Q: What is the target?

A: It is a DUF4351 domain-containing protein from Nocardia, or possibly one domain of it. The site is mostly helical and rich in acidic side chains. Every structure and binding effect discussed here is inferred by computation, not measured.

Q: The target sequence is: MEKSPNATNDLFSLFTYISKVSETNARNLGRVVDQLGPLAKEIAITTAEQLRAEGEAKTLLRQLALKFGPLPDEVVDRIHAGDSAELETWAERVLTATTLDEFFA

The starting binder, a nanobody, is: QVQLQESGGGLVQAGGSLRLSCAASGSISRGSRMGWYRQAPGKEREFVATINGYGRAKYADSVKGRFTISRDNAKNTVYLQMNSLKPEDTAVYYCAVTGRSYTGYRYYFDYWGQGTQVTVSS

Predicted structure:
Amino acid sequence: MEKSPNATNDLFSLFTYISKVSETNARNLGRVVDQLGPLAKEIAITTAEQLRAEGEAKTLLRQLALKFGPLPDEVVDRIHAGDSAELETWAERVLTATTLDEFFA
Amino acid sequence: QVQLQESGGGLVQAGGSLRLSCAASGSISRGSRMGWYRQAPGKEREFVATINGYGRAKYADSVKGRFTISRDNAKNTVYLQMNSLKPEDTAVYYCAVTGRSYTGYRYYFDYWGQGTQVTVSS
């Protein structure tokens, strides 16, 4: 019998959906997470980190567009794929890079 | 829907090498992550390595320096080169892909392969 991580995937999908489409305040989400135990807390923390990174990516894209003009779709996609460490590095480089090639070097 | 097919598992002596492959059917965004997880008998599934289509790789501490993940975007295929294998690397290795909608969000669930057995004998 093959074991599946369906419960973890289901919880991640649920928290991502709730966070993106819900006006549910953080207190209500926290109470649900606490009732589900340590696994649910880990998934909620990971979801919050992902949403924070998405906000950081939006800010960086605005800065890049102000500096370099309209951005190619691949640049936009690459920034949205960035993790927190990449986004931090790129946020520093936008201050000094003179071309998009230098920015991604 | 994305379907994943792993290959390259098998039996190898400690210190040896194996190369796992995982081919995905369907369209995979360059920003989506493809990766490897593993599950040993009696243990929880654990992260091994992940890579996106821009080359950003991450590794579990237990495999850093020994395993290398790579990805061929044209073939929708991810590879795991496993060197200096140890008996504790014995596990079923699962390929995984994170989904991504065209609104910029990942899908709410990952796609998983069937798994391939890796056995490292002493």

How do they meet?

A: With each chain numbered sequentially, the binder's Arg30 in CDR1 forms a salt bridge with the target's Glu74. In CDR2, Tyr54 lies against target Glu74, Asp77, Arg78 and Ala81, Arg56 pairs with Asp83 and Glu86, and Lys58 also pairs with Asp83. All substitutions are in the binder, and each variant is compared with the best so far, the working design.

Q: Does p.Tyr54Trp + p.Thr103His gain or lose affinity?

A: It gains predicted affinity and becomes the working design. The pose shifts, and Trp54 still covers target Asp77, Arg78 and Ala81 while hydrogen-bonding to Glu74, as its ring NH allows. In CDR3, Thr103 has no stable contact, whereas His103 grazes target Lys20 and Glu54. Either substitution could be responsible.

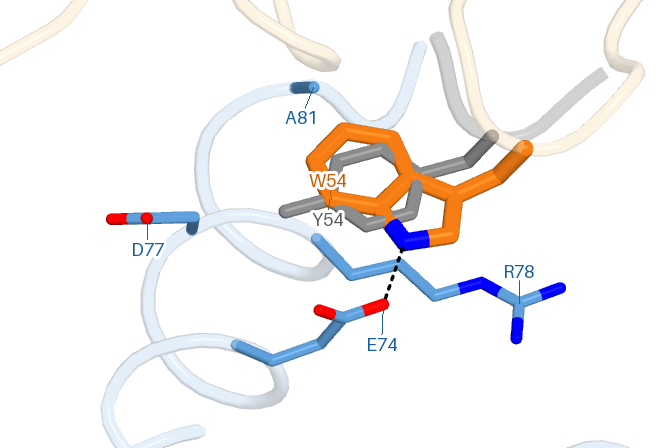
Here p.Tyr54Trp sits beside target Glu74, Asp77, Arg78 and Ala81, with old side chains gray, new ones orange and target residues blue in all close-ups. The close-ups each come from a single predicted structure, whose polar contacts are dashed; a bond that most other predictions lack is treated as absent in the text.

Q: Does p.Arg56Tyr + p.Tyr108His help or harm binding?

A: It harms predicted binding severely, leaving no reliable pose. Neutral tyrosine cannot replace Arg56's salt bridges to target Asp83 and Glu86, and CDR3 loses the Tyr108 ring that rests on target Phe12. This pair cannot separate the two effects.

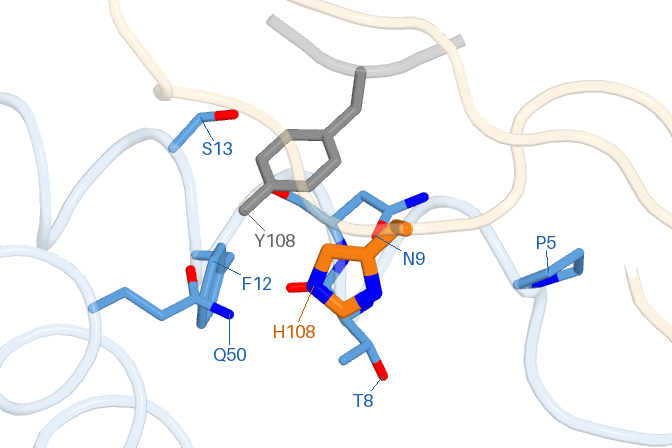
The p.Tyr108His substitution appears with target residues including Asn9 and Phe12.

Q: Should I prioritize p.Lys58His?

A: Yes, predicted binding rises, so it is carried forward. A hydrogen bond replaces the salt bridge to target Asp83, the pose shifts, and binder His103 settles against target Glu54. Position 58 apparently needs no full positive charge, perhaps because Arg56 already supplies one.

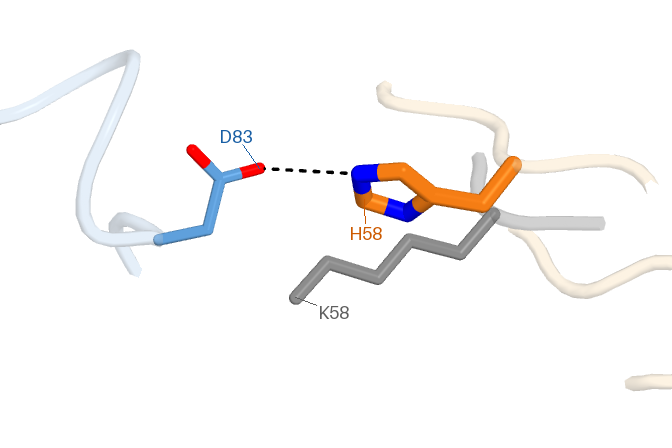
The p.Lys58His substitution is shown with target Asp83.

Q: Does p.Arg30Lys + p.Asn52Lys improve or worsen binding?

A: It worsens it greatly in the model, with no dependable pose. Lys30 keeps the charge but may not reproduce arginine's salt bridge to target Glu74. In CDR2, Asn52 only brushes target Ala81, and a longer lysine might crowd that spot.

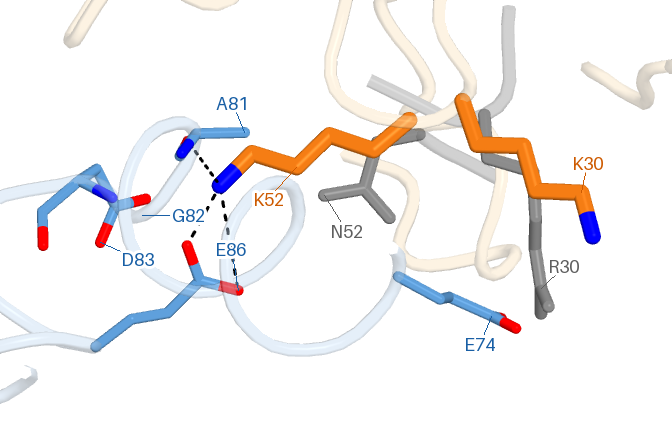
The pair p.Arg30Lys + p.Asn52Lys appears with target residues including Glu74, Ala81 and Asp83.

Q: What does p.Ser101Gly do to affinity?

A: It raises predicted affinity and joins the working design. Neither residue holds a contact at this CDR3 position, but binder Phe109 gains a backbone hydrogen bond to target Asn9, and binder Trp112 meets target Pro5. Glycine's flexibility may let the loop settle better.

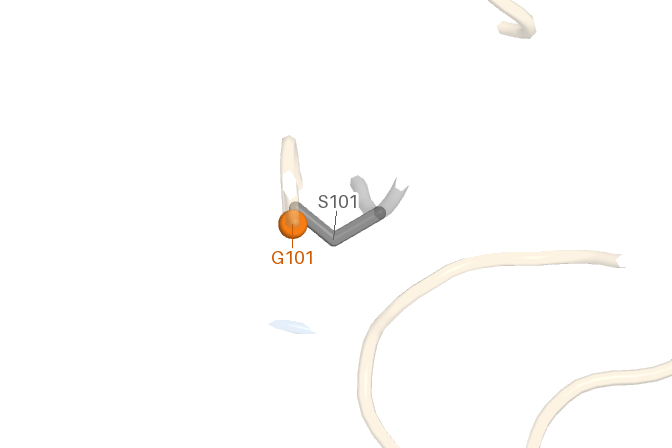
The p.Ser101Gly substitution has no target residue close enough to draw.

Q: Does p.His103Thr gain or lose affinity?

A: It loses predicted affinity, so histidine stays. By now His103 lies against target His80, hydrogen-bonds to that residue's backbone, and uses its own backbone to bond to Gln50. Threonine holds none of these. The pose shifts, costing binder His58 its packing on Asp83 and Phe109 its bond to Asn9. The polar ring seems to anchor the loop.

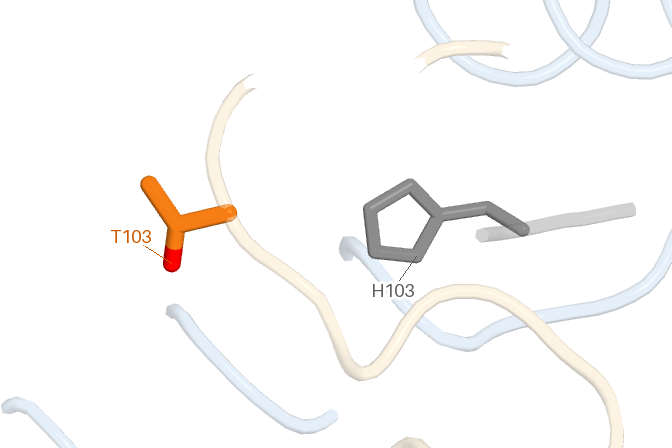
The p.His103Thr substitution is shown with no target residue in drawing range.

Q: Does p.Arg30Asn + p.Tyr107Lys help or harm?

A: It does major predicted harm, and no credible pose emerges. Asparagine is too short and lacks the charge to replace Arg30's salt bridge to target Glu74. Tyr107 in CDR3 only skims target Thr46, but its replacement could also contribute.

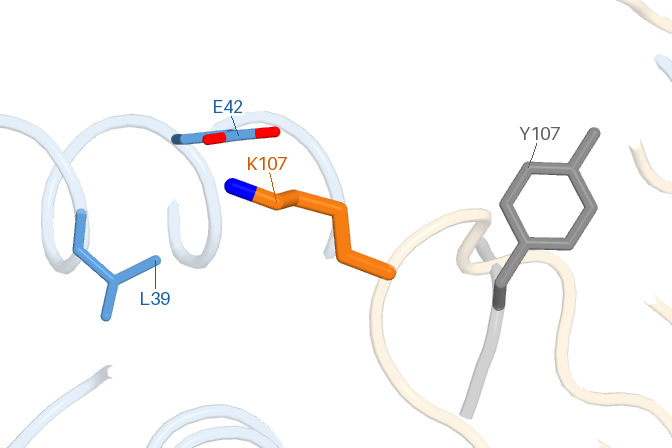
The p.Tyr107Lys substitution appears with target Leu39 and Glu42.

Q: Should I prioritize p.Arg106Leu?

A: No, predicted binding falls. Neither side chain at this CDR3 position engages the target steadily, so contacts do not explain it. Losing positive charge near an acidic surface is one possibility.

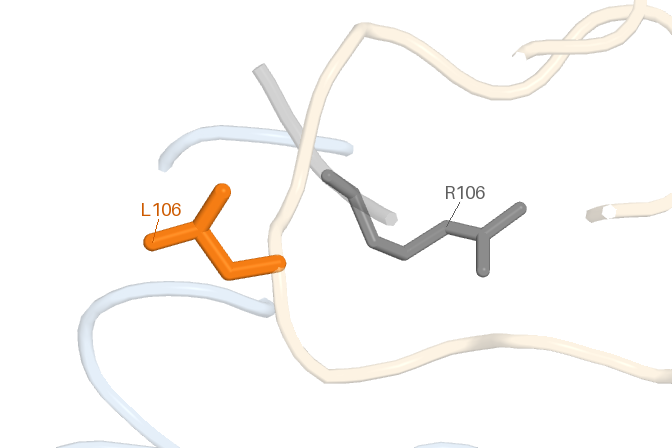
The p.Arg106Leu substitution has no target residue near enough to show.

Q: Does p.Tyr105Arg + p.Tyr108His improve or worsen binding?

A: It is predicted to worsen it. CDR3 position 105 has no lasting contact either way. Tyr108 rests on target Asn9 and Phe12, while the smaller histidine lies against Thr8 instead. The pose moves, and the binder's Phe109 and Trp112 lose their contacts with target Asn9 and Pro5.

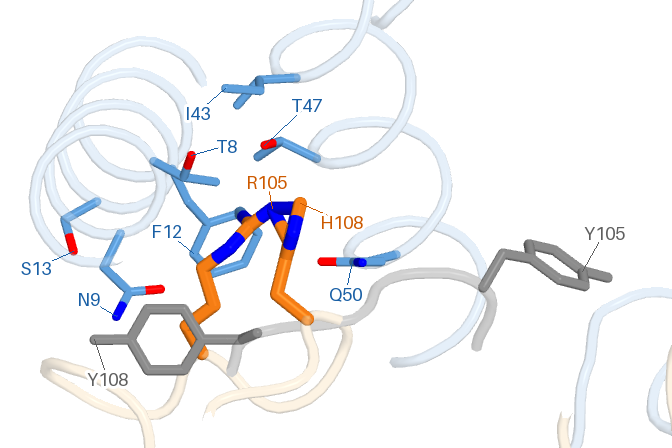
The pair p.Tyr105Arg + p.Tyr108His appears with target residues including Thr8, Asn9 and Phe12.

Q: What does p.Tyr105Thr do to affinity?

A: It lowers predicted affinity. Position 105 again makes no steady contact, yet the pose shifts and the same Phe109 and Trp112 contacts vanish. Since both replacements share this result, Tyr105 may support the loop's shape.

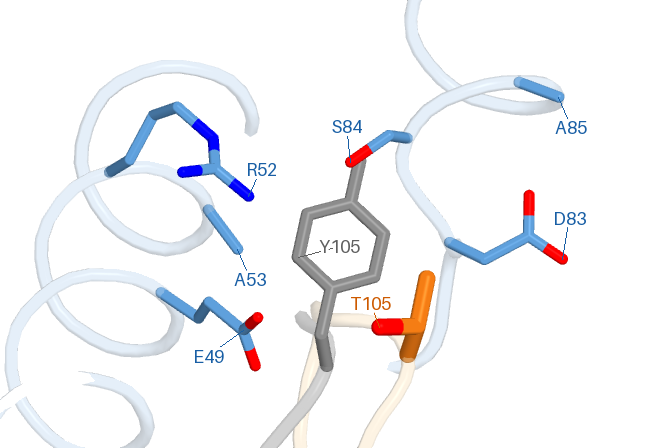
The p.Tyr105Thr substitution appears with target residues including Glu49, Arg52 and Ala53.

Q: Does p.Gly104Ile gain or lose affinity?

A: It loses affinity in the prediction. Both residues just graze target Gln50. Binder Tyr105 gains packing on Gln50, but His103 loses its backbone hydrogen bond there. A branched, hydrophobic side chain may distort this part of CDR3.

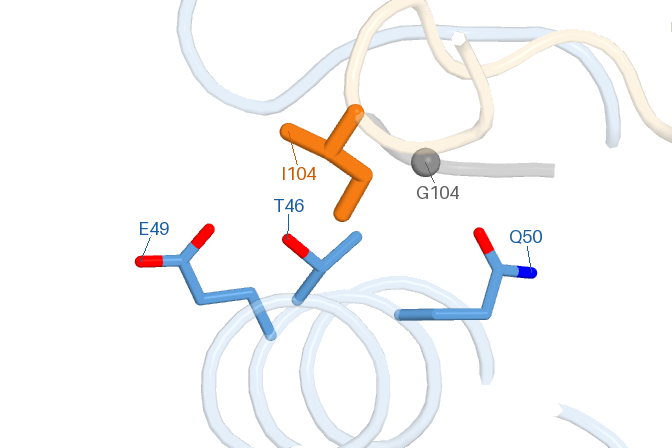
The p.Gly104Ile substitution is shown with target Thr46, Glu49 and Gln50.

Q: Does p.Thr98Ser help or harm?

A: It helps predicted binding and is kept. The substitution removes a methyl group at the base of CDR3. Neither residue touches the target consistently, so the contacts offer no explanation.

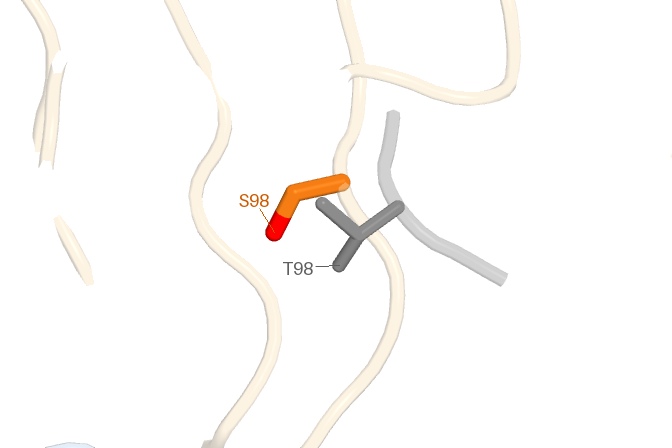
The p.Thr98Ser substitution is drawn without target residues, as none is close enough.

Q: Should I prioritize p.Trp54Glu + p.His103Arg?

A: No, predicted binding falls sharply, with no trustworthy pose. Glutamate removes the ring covering target Glu74, Asp77 and Arg78, and may repel the first two. Arginine may fit poorly where His103 nestles among target Gln50, Ala53, Glu54 and His80, bonding to the backbones of His80 and Gly82. Either change could suffice.

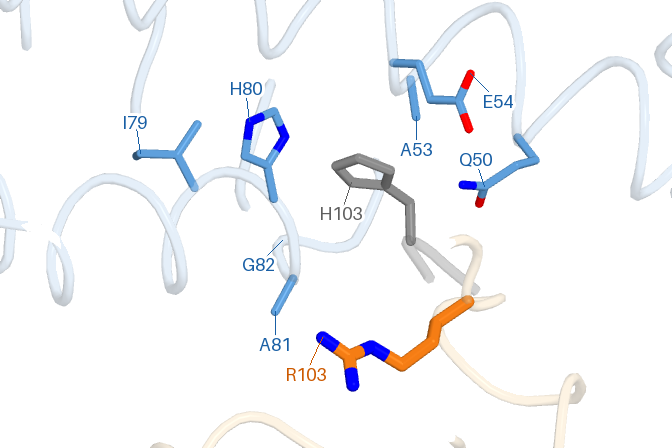
The p.His103Arg substitution appears with target residues including Gln50, Glu54, His80 and Gly82.

Q: Does p.Gly31Asn + p.Asn52Asp improve or worsen binding?

A: It worsens predicted binding drastically, and the pose becomes uncertain. Gly31 in CDR1 and Asn52 both lightly touch target Ala81. Added bulk at 31 or negative charge at 52 could be at fault, but these faint contacts cannot settle it.

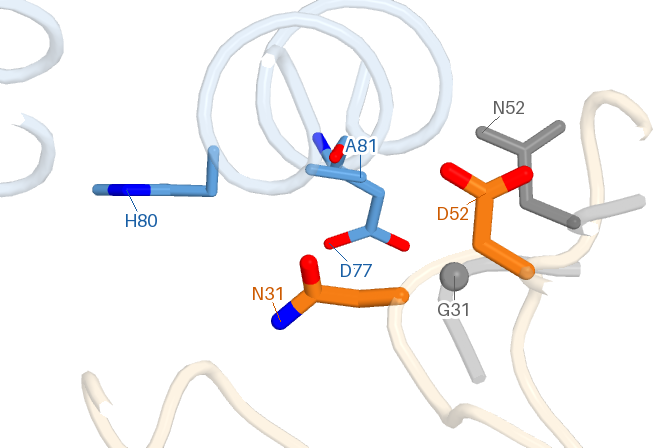
The pair p.Gly31Asn + p.Asn52Asp appears with target Asp77, His80 and Ala81.

Q: What does p.Gly104Asn + p.Tyr107Arg do to affinity?

A: It raises predicted affinity, and both are carried forward. Tyr107 by now hydrogen-bonds to target Glu42. Arginine makes that a salt bridge, still lying against Glu42 and Thr46 but leaving Thr8. Asn104 grazes Glu49 as well as Gln50. Binder Arg33 and Tyr108 gain hydrogen bonds to the backbones of target Ala81 and Thr46, respectively, while His103 loses its packing on Gln50. The charge pairing is a plausible cause, though neither substitution is isolated.

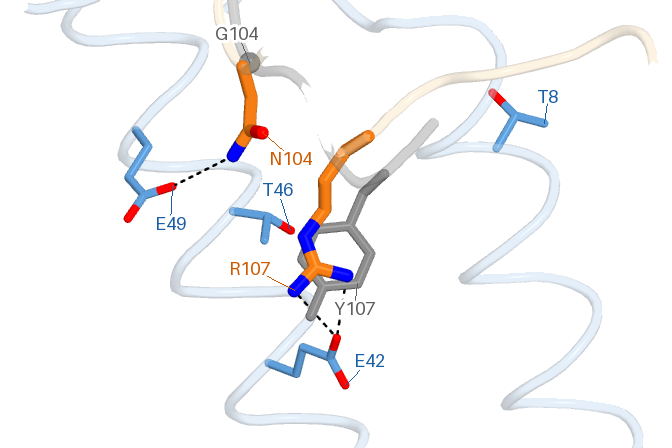
The pair p.Gly104Asn + p.Tyr107Arg appears with target Thr8, Glu42, Thr46 and Glu49.

Q: Does p.Arg56Tyr alone gain or lose affinity?

A: It suffers a large predicted loss, with no reliable pose. This isolates position 56, suggesting that arginine's salt bridges to target Asp83 and Glu86 are central and that a neutral ring cannot stand in for them.

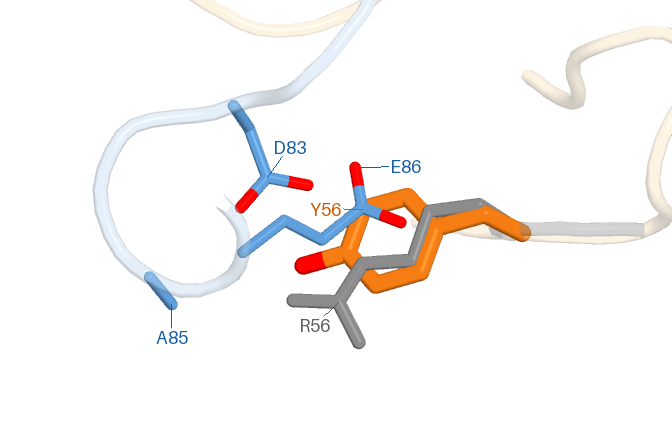
The p.Arg56Tyr substitution is shown with target Asp83, Ala85 and Glu86.

Q: Which design is best overall?

A: It carries p.Tyr54Trp + p.Lys58His + p.Thr98Ser + p.Ser101Gly + p.Thr103His + p.Gly104Asn + p.Tyr107Arg. It is predicted to bind far better than the start, with a confidently modelled interface.

Its sequence is: QVQLQESGGGLVQAGGSLRLSCAASGSISRGSRMGWYRQAPGKEREFVATINGWGRAHYADSVKGRFTISRDNAKNTVYLQMNSLKPEDTAVYYCAVSGRGYHNYRRYFDYWGQGTQVTVSS

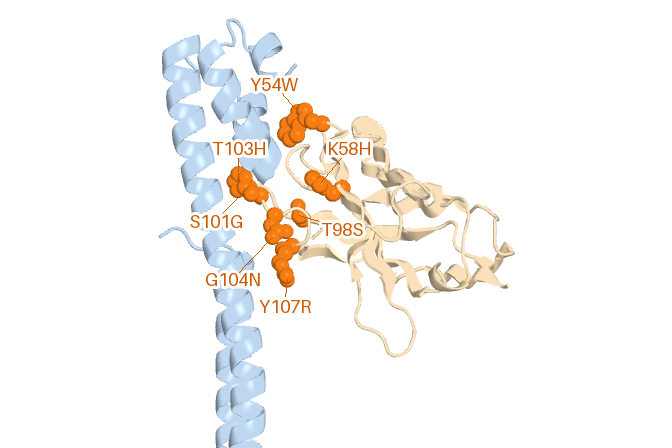
The final complex shows the target in pale blue, the binder in pale orange and the side chains that differ from the start as orange spheres.

Q: What does this target want from a binder?

A: The predictions favor arginines facing its acidic residues: binder Arg56 at Asp83 and Glu86, Arg30 at Glu74, Arg100 at Asp77 and Arg107 at Glu42. Of these, only Arg56 is tested alone. They also favor rings that both pack and hydrogen-bond: Trp54 over target Glu74, Asp77 and Arg78, His58 at Asp83, His103 at His80 and Gly82, and Tyr108 at Asn6 and Thr46. Within CDR3, they prefer small residues at 98 and 101 and keeping Tyr105 and Arg106, despite their lack of steady contacts when replaced.

They disfavor tyrosine at 56, threonine at 103 and isoleucine at 104. Replacing Arg30 or Asn52, or putting an acid at 54, also looks risky, though that evidence comes only from paired substitutions.